# Shaping a helical minibinder against a Rieske domain

The surface covered by the binder was a patch of beta strands and adjoining loops on a Rieske 2Fe-2S domain-containing protein from Actinomycetota. One side offered aromatic rings, a proline and small nonpolar side chains, while the other presented histidines, a tryptophan and a glutamate. Every structure and outcome described here was computed, so the verdicts reflect predicted interfaces and no measured affinity.

Target sequence: MSSESVRVNVEDVQREGRMELELGGRTVVVFAVDDRFVAYVDTCAHLGGPVCSQGSRHRFYTARVQQDGRVEPYFAPGGEVVIVCPWHGWEYDLNNGVSLADRTKSLKAATVTHDRDELVVSL

Starting minibinder, 94 residues: GPREIVEQIREFFKEMDEYIDQLDESEEDKAARKAQIQVFKNQLNIIVLFLNAGLEGDEKVKEIIRQLLKRVLTQAKTLGMKELQKEIRRAIRQ

Computed backbone of the complex, before any changes:
């Protein structure tokens, strides 16, 4: 049984914001983040919770320090940039899968390639 | 105003820390929950820097505060703190 890659329609992912896929016996979730697509195995790096399929998405904001020492608010590129595990509340940066609570921990990324009107997702 | 909301958020963190201390979980799990709350505390400290720099009326700062409240509300939901959720929703509406 081949489960090394799965195809999904680009427009479906854009409409739904995220879609669950089965790949290699694992749940993988592909996200639309503005005009980009990222995919991760649905396993929180803390204790395995369903972070991608059931997590809430929020904007991540930060600050920049100007040359004169003034600080100003800064919006992270790409819009909605964190996903929150519903078990213990760990936030992950959707752009790279890295945990905000422990930057040594990250979600397992899947490869996403664009093939015309489909995305090809593989581990 | 914004400074009152900052003080409300500090109280939310205190309630969360105290609630986590009472959970029937391992010390490792409690520490992991508190690590995420520390992310919020660090962001609140940055918001205070904006306010001290005179940006109290800045629309980006107001939006950052609103988004922090929404993220804290999500955290309260993962903890099952229903009364705190009500307080946070009330703060968001201000």
């Amino acid at each position: 049984m081949s489960s090394e890659s799965v195809r999904v329609n680009v427009e479906d992912v854009q409409r739904e914001g995220r879609m669950e896929l089965e790949l290699g016996g694992r749940t993988v979730v592909v996200f639309a983040v503005d005009d980009r697509f990222v995919a991760y195995v649905d396993t929180c790096a803390h204790l395995g919770g369903p972070v991608c399929s059931q997590g809430s998405r929020h904007r991540f904001y930060t600050a920049r320090v100007q040359q004169d020492g003034r600080v100003e608010p800064y919006f992270a590129p790409g819009g909605e940039v964190v996903i929150v595990c519903p078990w213990h509340g760990w936030e992950y940066d959707l752009n790279n899968g890295v945990s905000l609570a422990d930057r040594t921990k990250s979600l397992k990324a899947a490869t996403v390639t664009h093939d015309r009107d489909e995305l090809v997702v593989s581990l | 105003g914004p400074r009152e909301i900052v003080e409300q958020i500090r109280e939310f963190f205190k309630e969360m820390d105290e609630y986590i201390d009472q959970l029937d979980e391992s010390e490792e799990d409690k520490a992991a929950r508190k690590a995420q709350i520390q992310v919020f505390k660090n962001q609140l400290n940055i918001i205070v820097l904006f306010l001290n720099a005179g940006l109290e009326g800045d629309e980006k700062v107001k939006e950052i505060i609103r988004q922090l409240l929404k993220r804290v509300l999500t955290q309260a939901k993962t903890l099952g703190m229903k009364e705190l959720q009500k307080e946070i929703r009330r703060a968001i509406r201000q």

The binder laid its second and third helices across this patch. On one side, its F50 and I64 lay against the target's P73 and nearby residues. On the other, its Q36, F40 and R71 gathered around the target's E91, and its R33, Q75 and T78 met the stretch from P86 to G89. Each variant was made from the best design so far, called the incumbent, and compared with it. All replacements were in the binder.

## 1. T to S at position 78

With the starting design as the baseline, T to S at position 78 sharply lowered predicted affinity. The threonine, on helix 3, had rested against the target's P86 and G89. Serine instead touched the target's H88 and hydrogen-bonded to its backbone. Serine keeps the hydroxyl but lacks the methyl group, so the branched shape of threonine may have been worth more than the new bond.

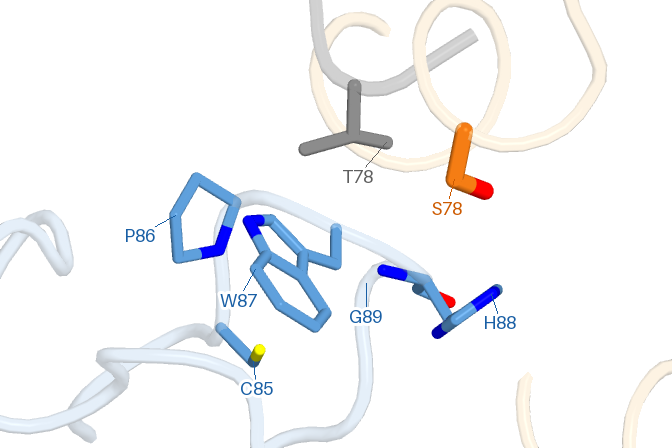
T to S at position 78, with the old side chain in gray, the new one in orange and target residues C85 to G89 in blue. The close-ups each come from a single predicted structure, whose polar contacts are dashed; the text follows the consensus of the predictions, so the two can differ.

## 2. R to A at position 33, K to E at position 70

Under R to A at position 33 and K to E at position 70, the interface was predicted to become much weaker. R33, on helix 2, had leaned on the target's H88, while K70, on helix 3, only grazed the target's H58. The variant could not be placed reliably on the target. It removed a long side chain and reversed a charge at once, so neither change could be blamed alone.

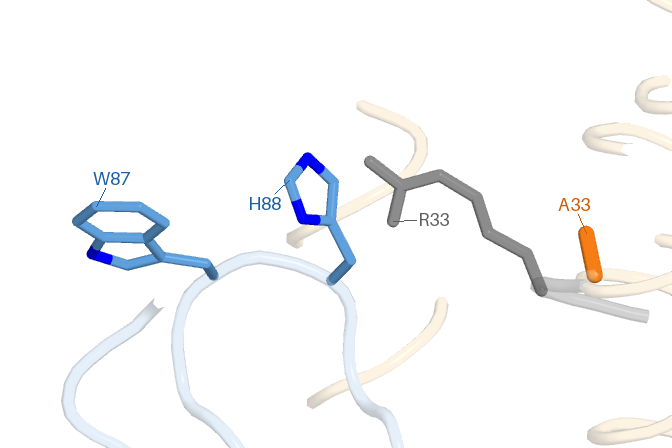
R to A at position 33, beside the target's W87 and H88.

## 3. E to Q at position 63

Upon replacement of E with Q at position 63, the complex was expected to form far less readily. The glutamate on helix 3 had lain against the target's F75, whereas the neutral amide touched and hydrogen-bonded to the target's Y61. Elsewhere, binder Q43 lost its hydrogen bond to the backbone of that tyrosine, and binder R33 and F50 left target H88 and E72, respectively. Binder T78 gained contact with target W87 and H88, but the rearrangement apparently cost more than it returned.

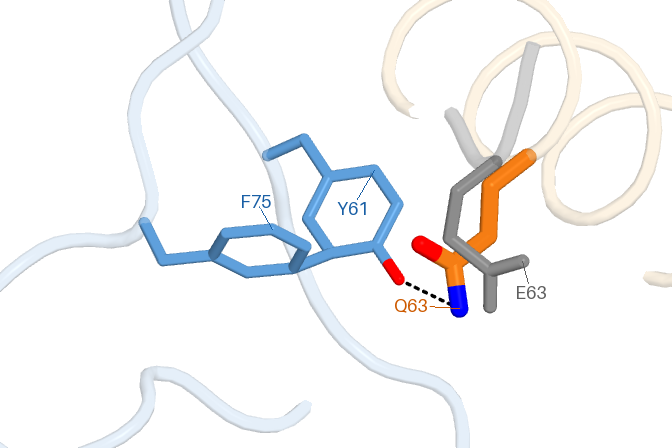
E to Q at position 63, with the target's Y61 and F75.

## 4. Q to M at position 75

For Q to M at position 75, the predicted call was reduced binding. Both side chains sat against the target's G89 from helix 3, so little changed locally. Methionine has a similar reach but no amide, which may suit the exposed backbone of a glycine less well. Binder Q43 also lost its bond to the backbone of target Y61.

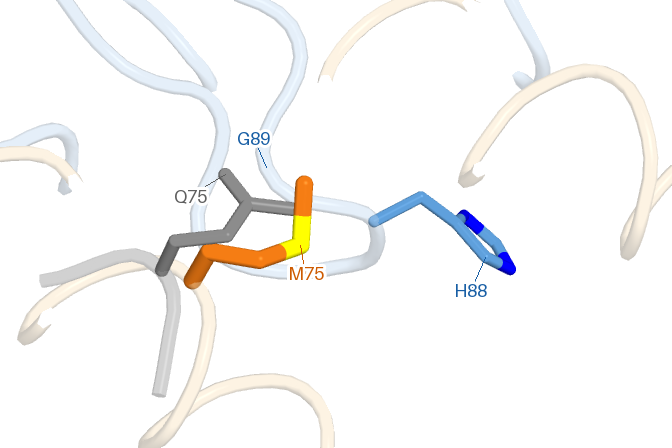
Q to M at position 75, near the target's H88 and G89.

## 5. F to W at position 40, F to H at position 50

Relative to the incumbent, F to W at position 40 with F to H at position 50 greatly lowered predicted affinity. Both sat on helix 2. Tryptophan kept the contact with target E91 and added a hydrogen bond to it. Histidine retained the target's V71, E72 and P73 but lost A63. Among other shifts, binder Q43 again lost its bond to target Y61. A smaller, more polar ring plausibly covered the nonpolar patch poorly, though the bulkier tryptophan could also have been responsible.

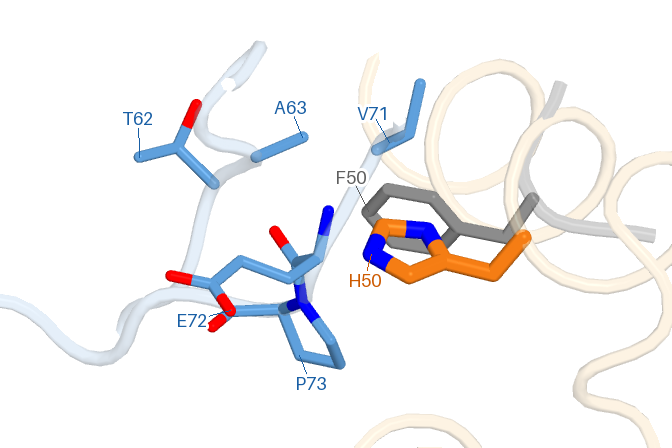
F to H at position 50, among the target's T62, A63, V71, E72 and P73.

## 6. R to K at position 33

With R to K at position 33, the modelled interface became much weaker. Arginine had pressed against the target's H88, which lysine scarcely reached. Since the positive charge was preserved, the result suggested a need for arginine's length or its flat guanidinium group, which can lie against a histidine ring.

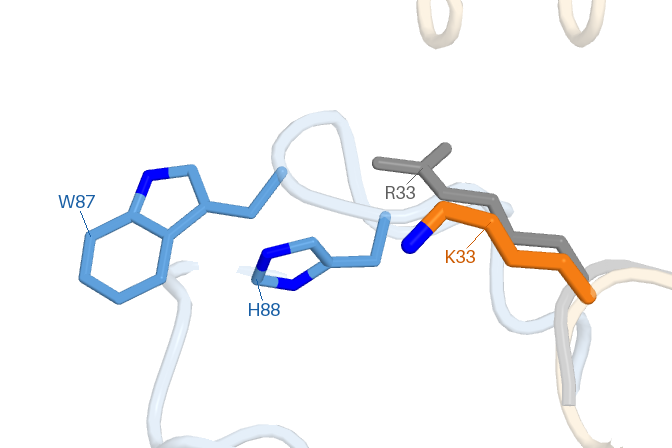
R to K at position 33, beside the target's W87 and H88.

## 7. L to T at position 49

After L to T at position 49, the complex was predicted to form far less readily. Leucine on helix 2 had only brushed the target's V71, and threonine made fuller contact, so local packing did not explain the loss. Threonine is less favorable in helices and may have disturbed this one. Binder Q43 traded its hydrogen bond to target Y61 for simple contact, and binder Q67 left that tyrosine and bonded to the backbone of target R59.

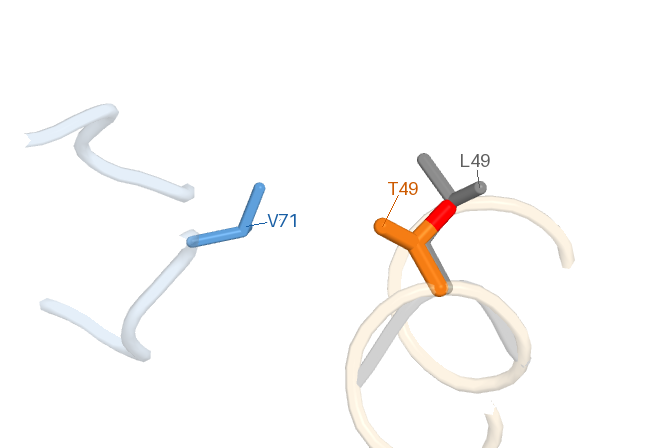
L to T at position 49, next to the target's V71.

## 8. Q to E at position 36, E to M at position 63

The next variant combined Q to E at position 36 with E to M at position 63, and the prediction was greatly reduced binding. Q36, on helix 2, had touched the target's W90 and hydrogen-bonded to both the backbone and side chain of E91. Binder E63 had met target F75. No dependable arrangement of the complex emerged. Glutamate at 36 would lose the amide donor and face another negative charge, a plausible penalty that was not tested alone.

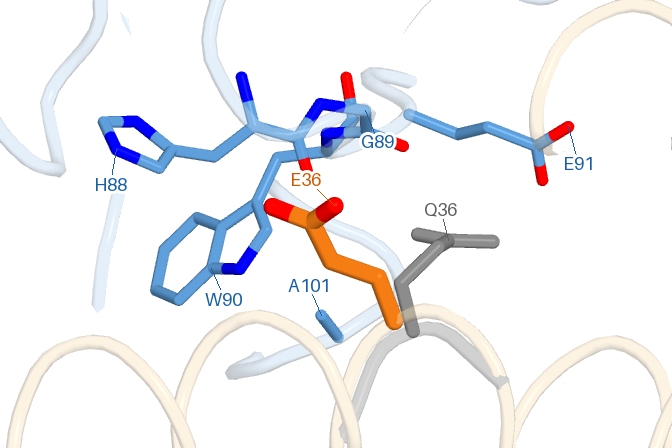
Q to E at position 36, overlaid on the earlier design's pose, with the target's H88, G89, W90, E91 and A101.

## 9. L to K at position 49, R to K at position 71

Against the incumbent, L to K at position 49 with R to K at position 71 lowered computed affinity by a wide margin. Binder L49 had been at the fringe, near target V71. R71, on helix 3, had lain against the target's H58 and formed a salt bridge with its E91. The variant's placement was too uncertain to read. Lysine may have been unable to serve both partners of the arginine, although position 49 had already proved sensitive.

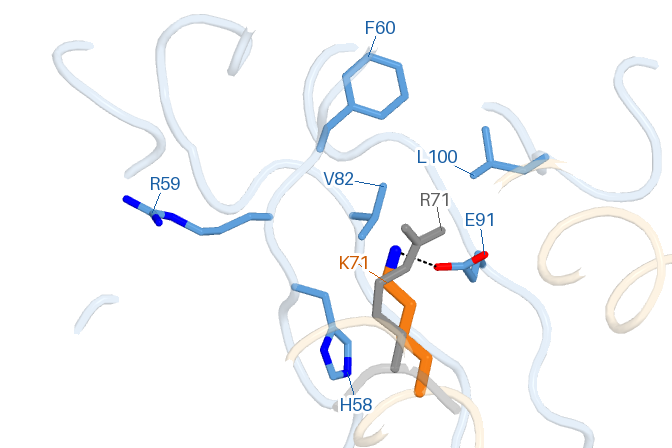
R to K at position 71, with target residues including H58, V82 and E91.

## 10. T to Q at position 78

Under T to Q at position 78, the interface was expected to become much weaker. Where threonine had fitted against the target's P86 and G89, glutamine gave no trustworthy binding geometry. With both a smaller and a longer polar residue faring badly, the site appeared to prefer a compact, branched side chain.

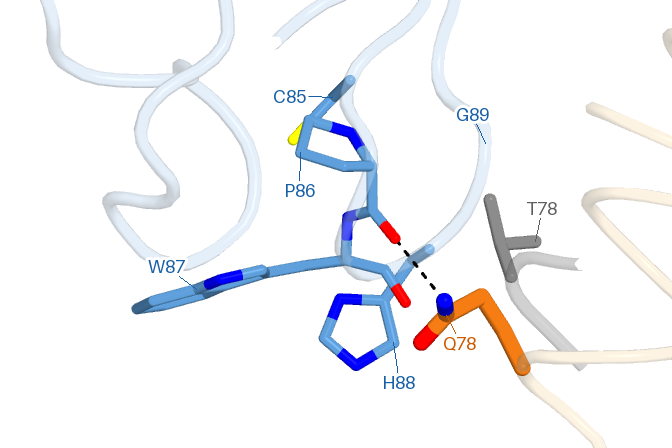
T to Q at position 78, facing target residues C85 to G89.

## 11. Q to M at position 36, I to Y at position 64

Upon Q to M at position 36 and I to Y at position 64, the complex was predicted to form less readily. Methionine stayed against the target's W90 and E91 but could not reproduce glutamine's hydrogen bonds. On helix 3, tyrosine kept isoleucine's contact with the target's Y61 but exchanged P73 for T62. Binder Q43 lost its bond to target Y61, and binder T78 left target G89. Either the missing bonds or the uncovered proline could have contributed.

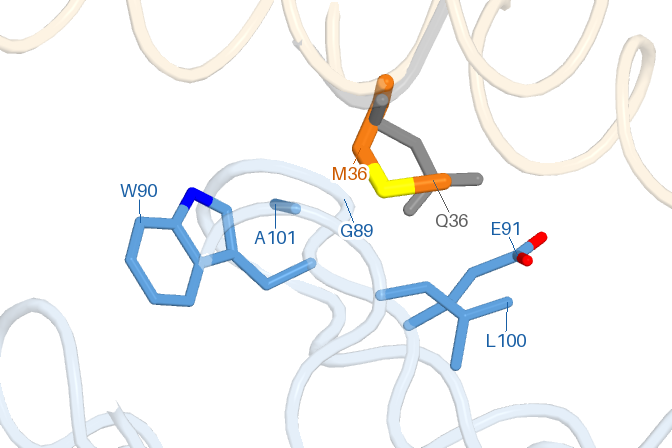
Q to M at position 36, near the target's G89, W90, E91, L100 and A101.

## 12. Q to M at position 36, I to K at position 64

For Q to M at position 36 with I to K at position 64, the predicted call was a severe loss of binding. No reliable complex was available for tracing contacts. This variant differed from the previous one only at position 64, so lysine was less well tolerated there than tyrosine. A likely reason was the cost of burying a charge where isoleucine had met the target's Y61 and P73.

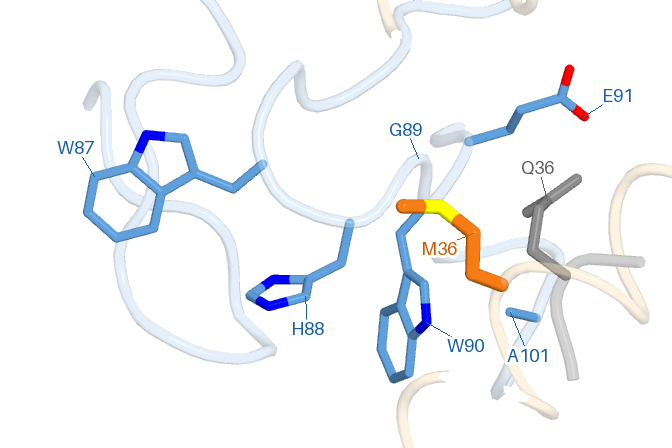
Q to M at position 36, overlaid on the earlier design's pose, with target residues W87 to E91 and A101.

## 13. L to F at position 55, R to K at position 71

With the starting design still the baseline, L to F at position 55 and R to K at position 71 steeply lowered predicted affinity. L55, in a binder loop, had lightly touched the target's V71 and P73, and binder R71 had engaged target H58 and E91. The new contacts could not be established. Both variants with lysine at 71 had now fared badly, hinting that arginine mattered, but each carried a second replacement.

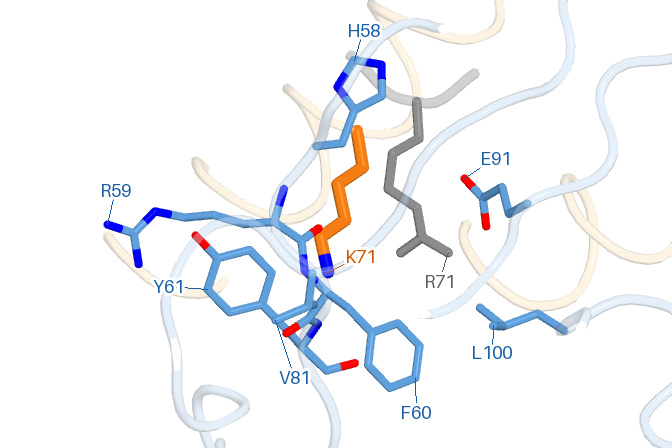
R to K at position 71, overlaid on the earlier design's pose, with target residues including H58, R59 and E91.

## 14. I to F at position 64

Under I to F at position 64, the modelled interface became stronger. Phenylalanine kept the target's Y61 and P73 and reached on to Y74 and F75. Binder Q43 and I46 also settled against target Y61, and the backbone of Q43 gained a hydrogen bond to it, while binder K60 and Q67 lost contact with target F75 and Y61, respectively.

A larger nonpolar ring seemed to fill this aromatic, proline-lined site more completely, without having to accommodate tyrosine's hydroxyl or lysine's charge. Those residues, however, had been tried only alongside a replacement at 36. This variant became the incumbent.

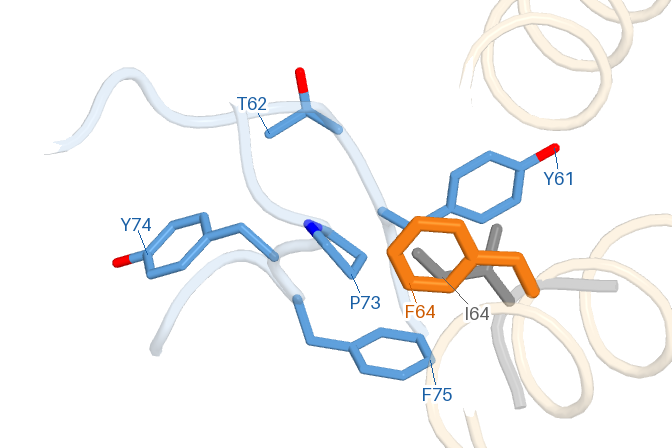
I to F at position 64, among the target's Y61, T62, P73, Y74 and F75.

## 15. A to L at position 35, L to F at position 68

After A to L at position 35 and L to F at position 68, the complex was expected to form far less readily. Position 35, on helix 2, only skimmed the target's A101 with either residue. On helix 3, L68 had supported target Y61, whereas phenylalanine found no consistent partner. Binder Q43 lost its hydrogen bonds with Y61 and its contact with target F60. The ring at 68 may have disrupted this cluster, though its effect was not isolated.

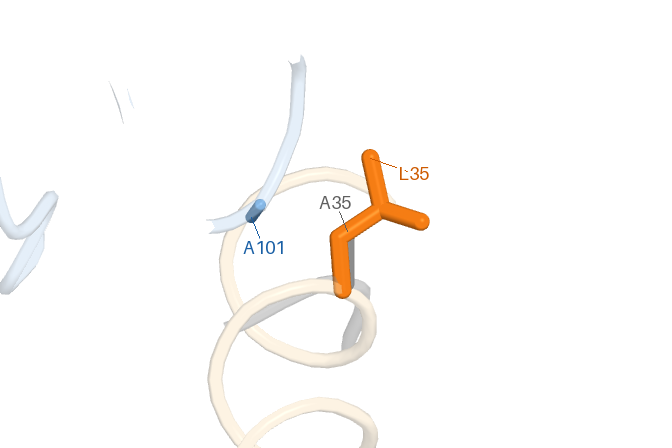
A to L at position 35, beside the target's A101.

## 16. A to Y at position 32, T to V at position 74

For A to Y at position 32 with T to V at position 74, the predicted call was enhanced binding. Alanine on helix 2 had touched only the target's W90. Tyrosine kept that contact, extended to the target's A101 and D102, and hydrogen-bonded to its S99. On helix 3, valine stayed against target V84 but gave up threonine's hydrogen bond to target H58.

Other losses included the bond from binder Q36 to the backbone of target E91 and the contact of binder T78 with target P86. The tyrosine's wider reach may have outweighed them, but the more nonpolar valine could also have helped. Both replacements joined F64 in the new incumbent.

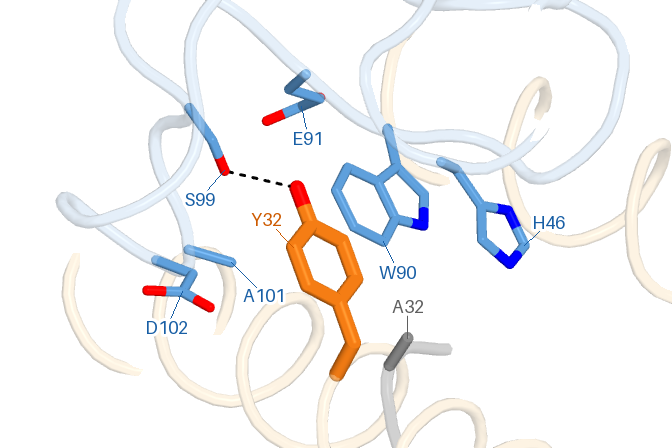
A to Y at position 32, with the target's H46, W90, E91, S99, A101 and D102.

## 17. Y to L at position 32, D to E at position 58

Compared with the new incumbent, Y to L at position 32 with D to E at position 58 greatly lowered predicted affinity. Leucine retained the target's W90 but lost A101, D102 and the bond to S99. In the binder's loop, D58 had grazed target P73, and glutamate made no lasting contact. Binder D29 also stopped packing against target H46, and binder Q43 lost its bonds to target Y61. The result was consistent with a role for tyrosine's ring and hydroxyl, without proving it.

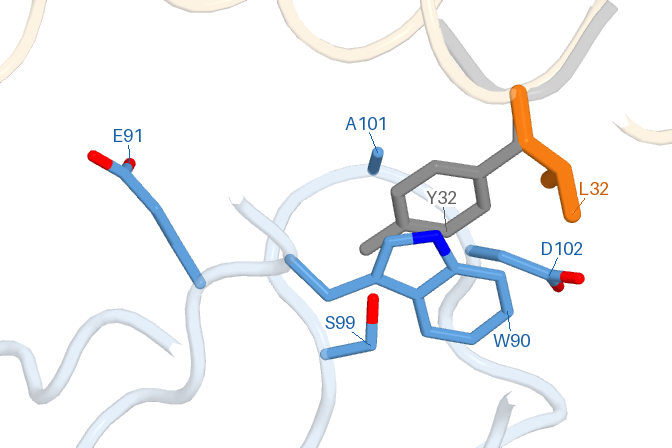
Y to L at position 32, near the target's W90, E91, S99, A101 and D102.

## 18. Y to I at position 32, Q to E at position 36

Under Y to I at position 32 and Q to E at position 36, the interface was predicted to become much weaker. The binder found no well-defined position, so any explanation rested on the old contacts. Isoleucine could not supply tyrosine's hydrogen bond to target S99, and glutamate would put a like charge where Q36 had bonded to target E91. The incumbent stayed.

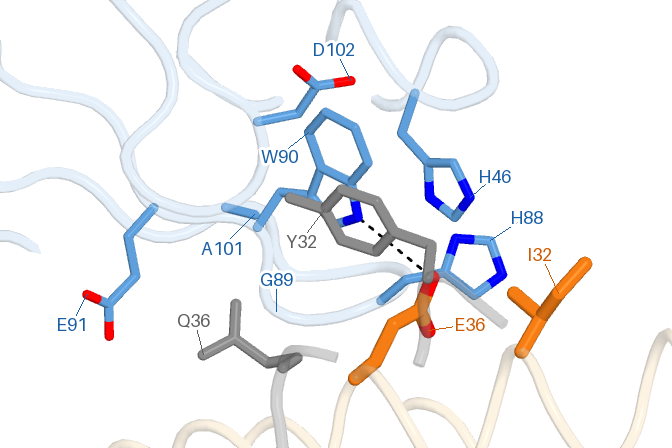
Q to E at position 36 and Y to I at position 32, with target residues including W90, E91, A101 and D102.

## The final design

The best design overall carried I to F at position 64, A to Y at position 32 and T to V at position 74. Its interface was modelled with confidence, and it was predicted to bind far better than the start.

Final sequence: GPREIVEQIREFFKEMDEYIDQLDESEEDKAYRKAQIQVFKNQLNIIVLFLNAGLEGDEKVKEFIRQLLKRVLVQAKTLGMKELQKEIRRAIRQ

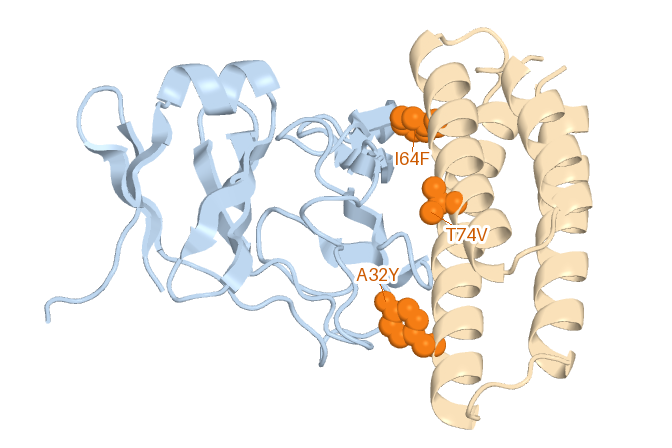
The whole final complex, with the target in pale blue, the binder in pale orange and the side chains that differ from the start as orange spheres.

## What this target wants from a binder

Around the target's Y61 and P73, the predictions favored nonpolar cover: phenylalanine at binder positions 64 and 50, supported by I46, I47 and L68. The gain from F64 was the only one traced to a single replacement. They also favored keeping binder Q43 bonded to the backbone of target Y61, since every variant seen to lose that bond fared worse.

Around the target's E91, the preferred designs offered a hydrogen bond from Q36, a salt bridge from R71 and packing from F40. Tyrosine at 32, spanning target W90 and the loop from S99 to D102, was favored together with valine at 74. Along the target's P86 to G89, the predictions preferred compact threonine at binder position 78 and glutamine at 75. They also favored retaining binder R33, L49 and E63.

The predictions argued against a charge at 64 and, less cleanly because the replacements came in pairs, against an acid at 36, a polar ring at 50, a bulky ring at 68 or lysine at 71. They also warned against assuming that similar residues were interchangeable: R to K at 33, E to Q at 63 and T to S at 78 each brought a large predicted loss.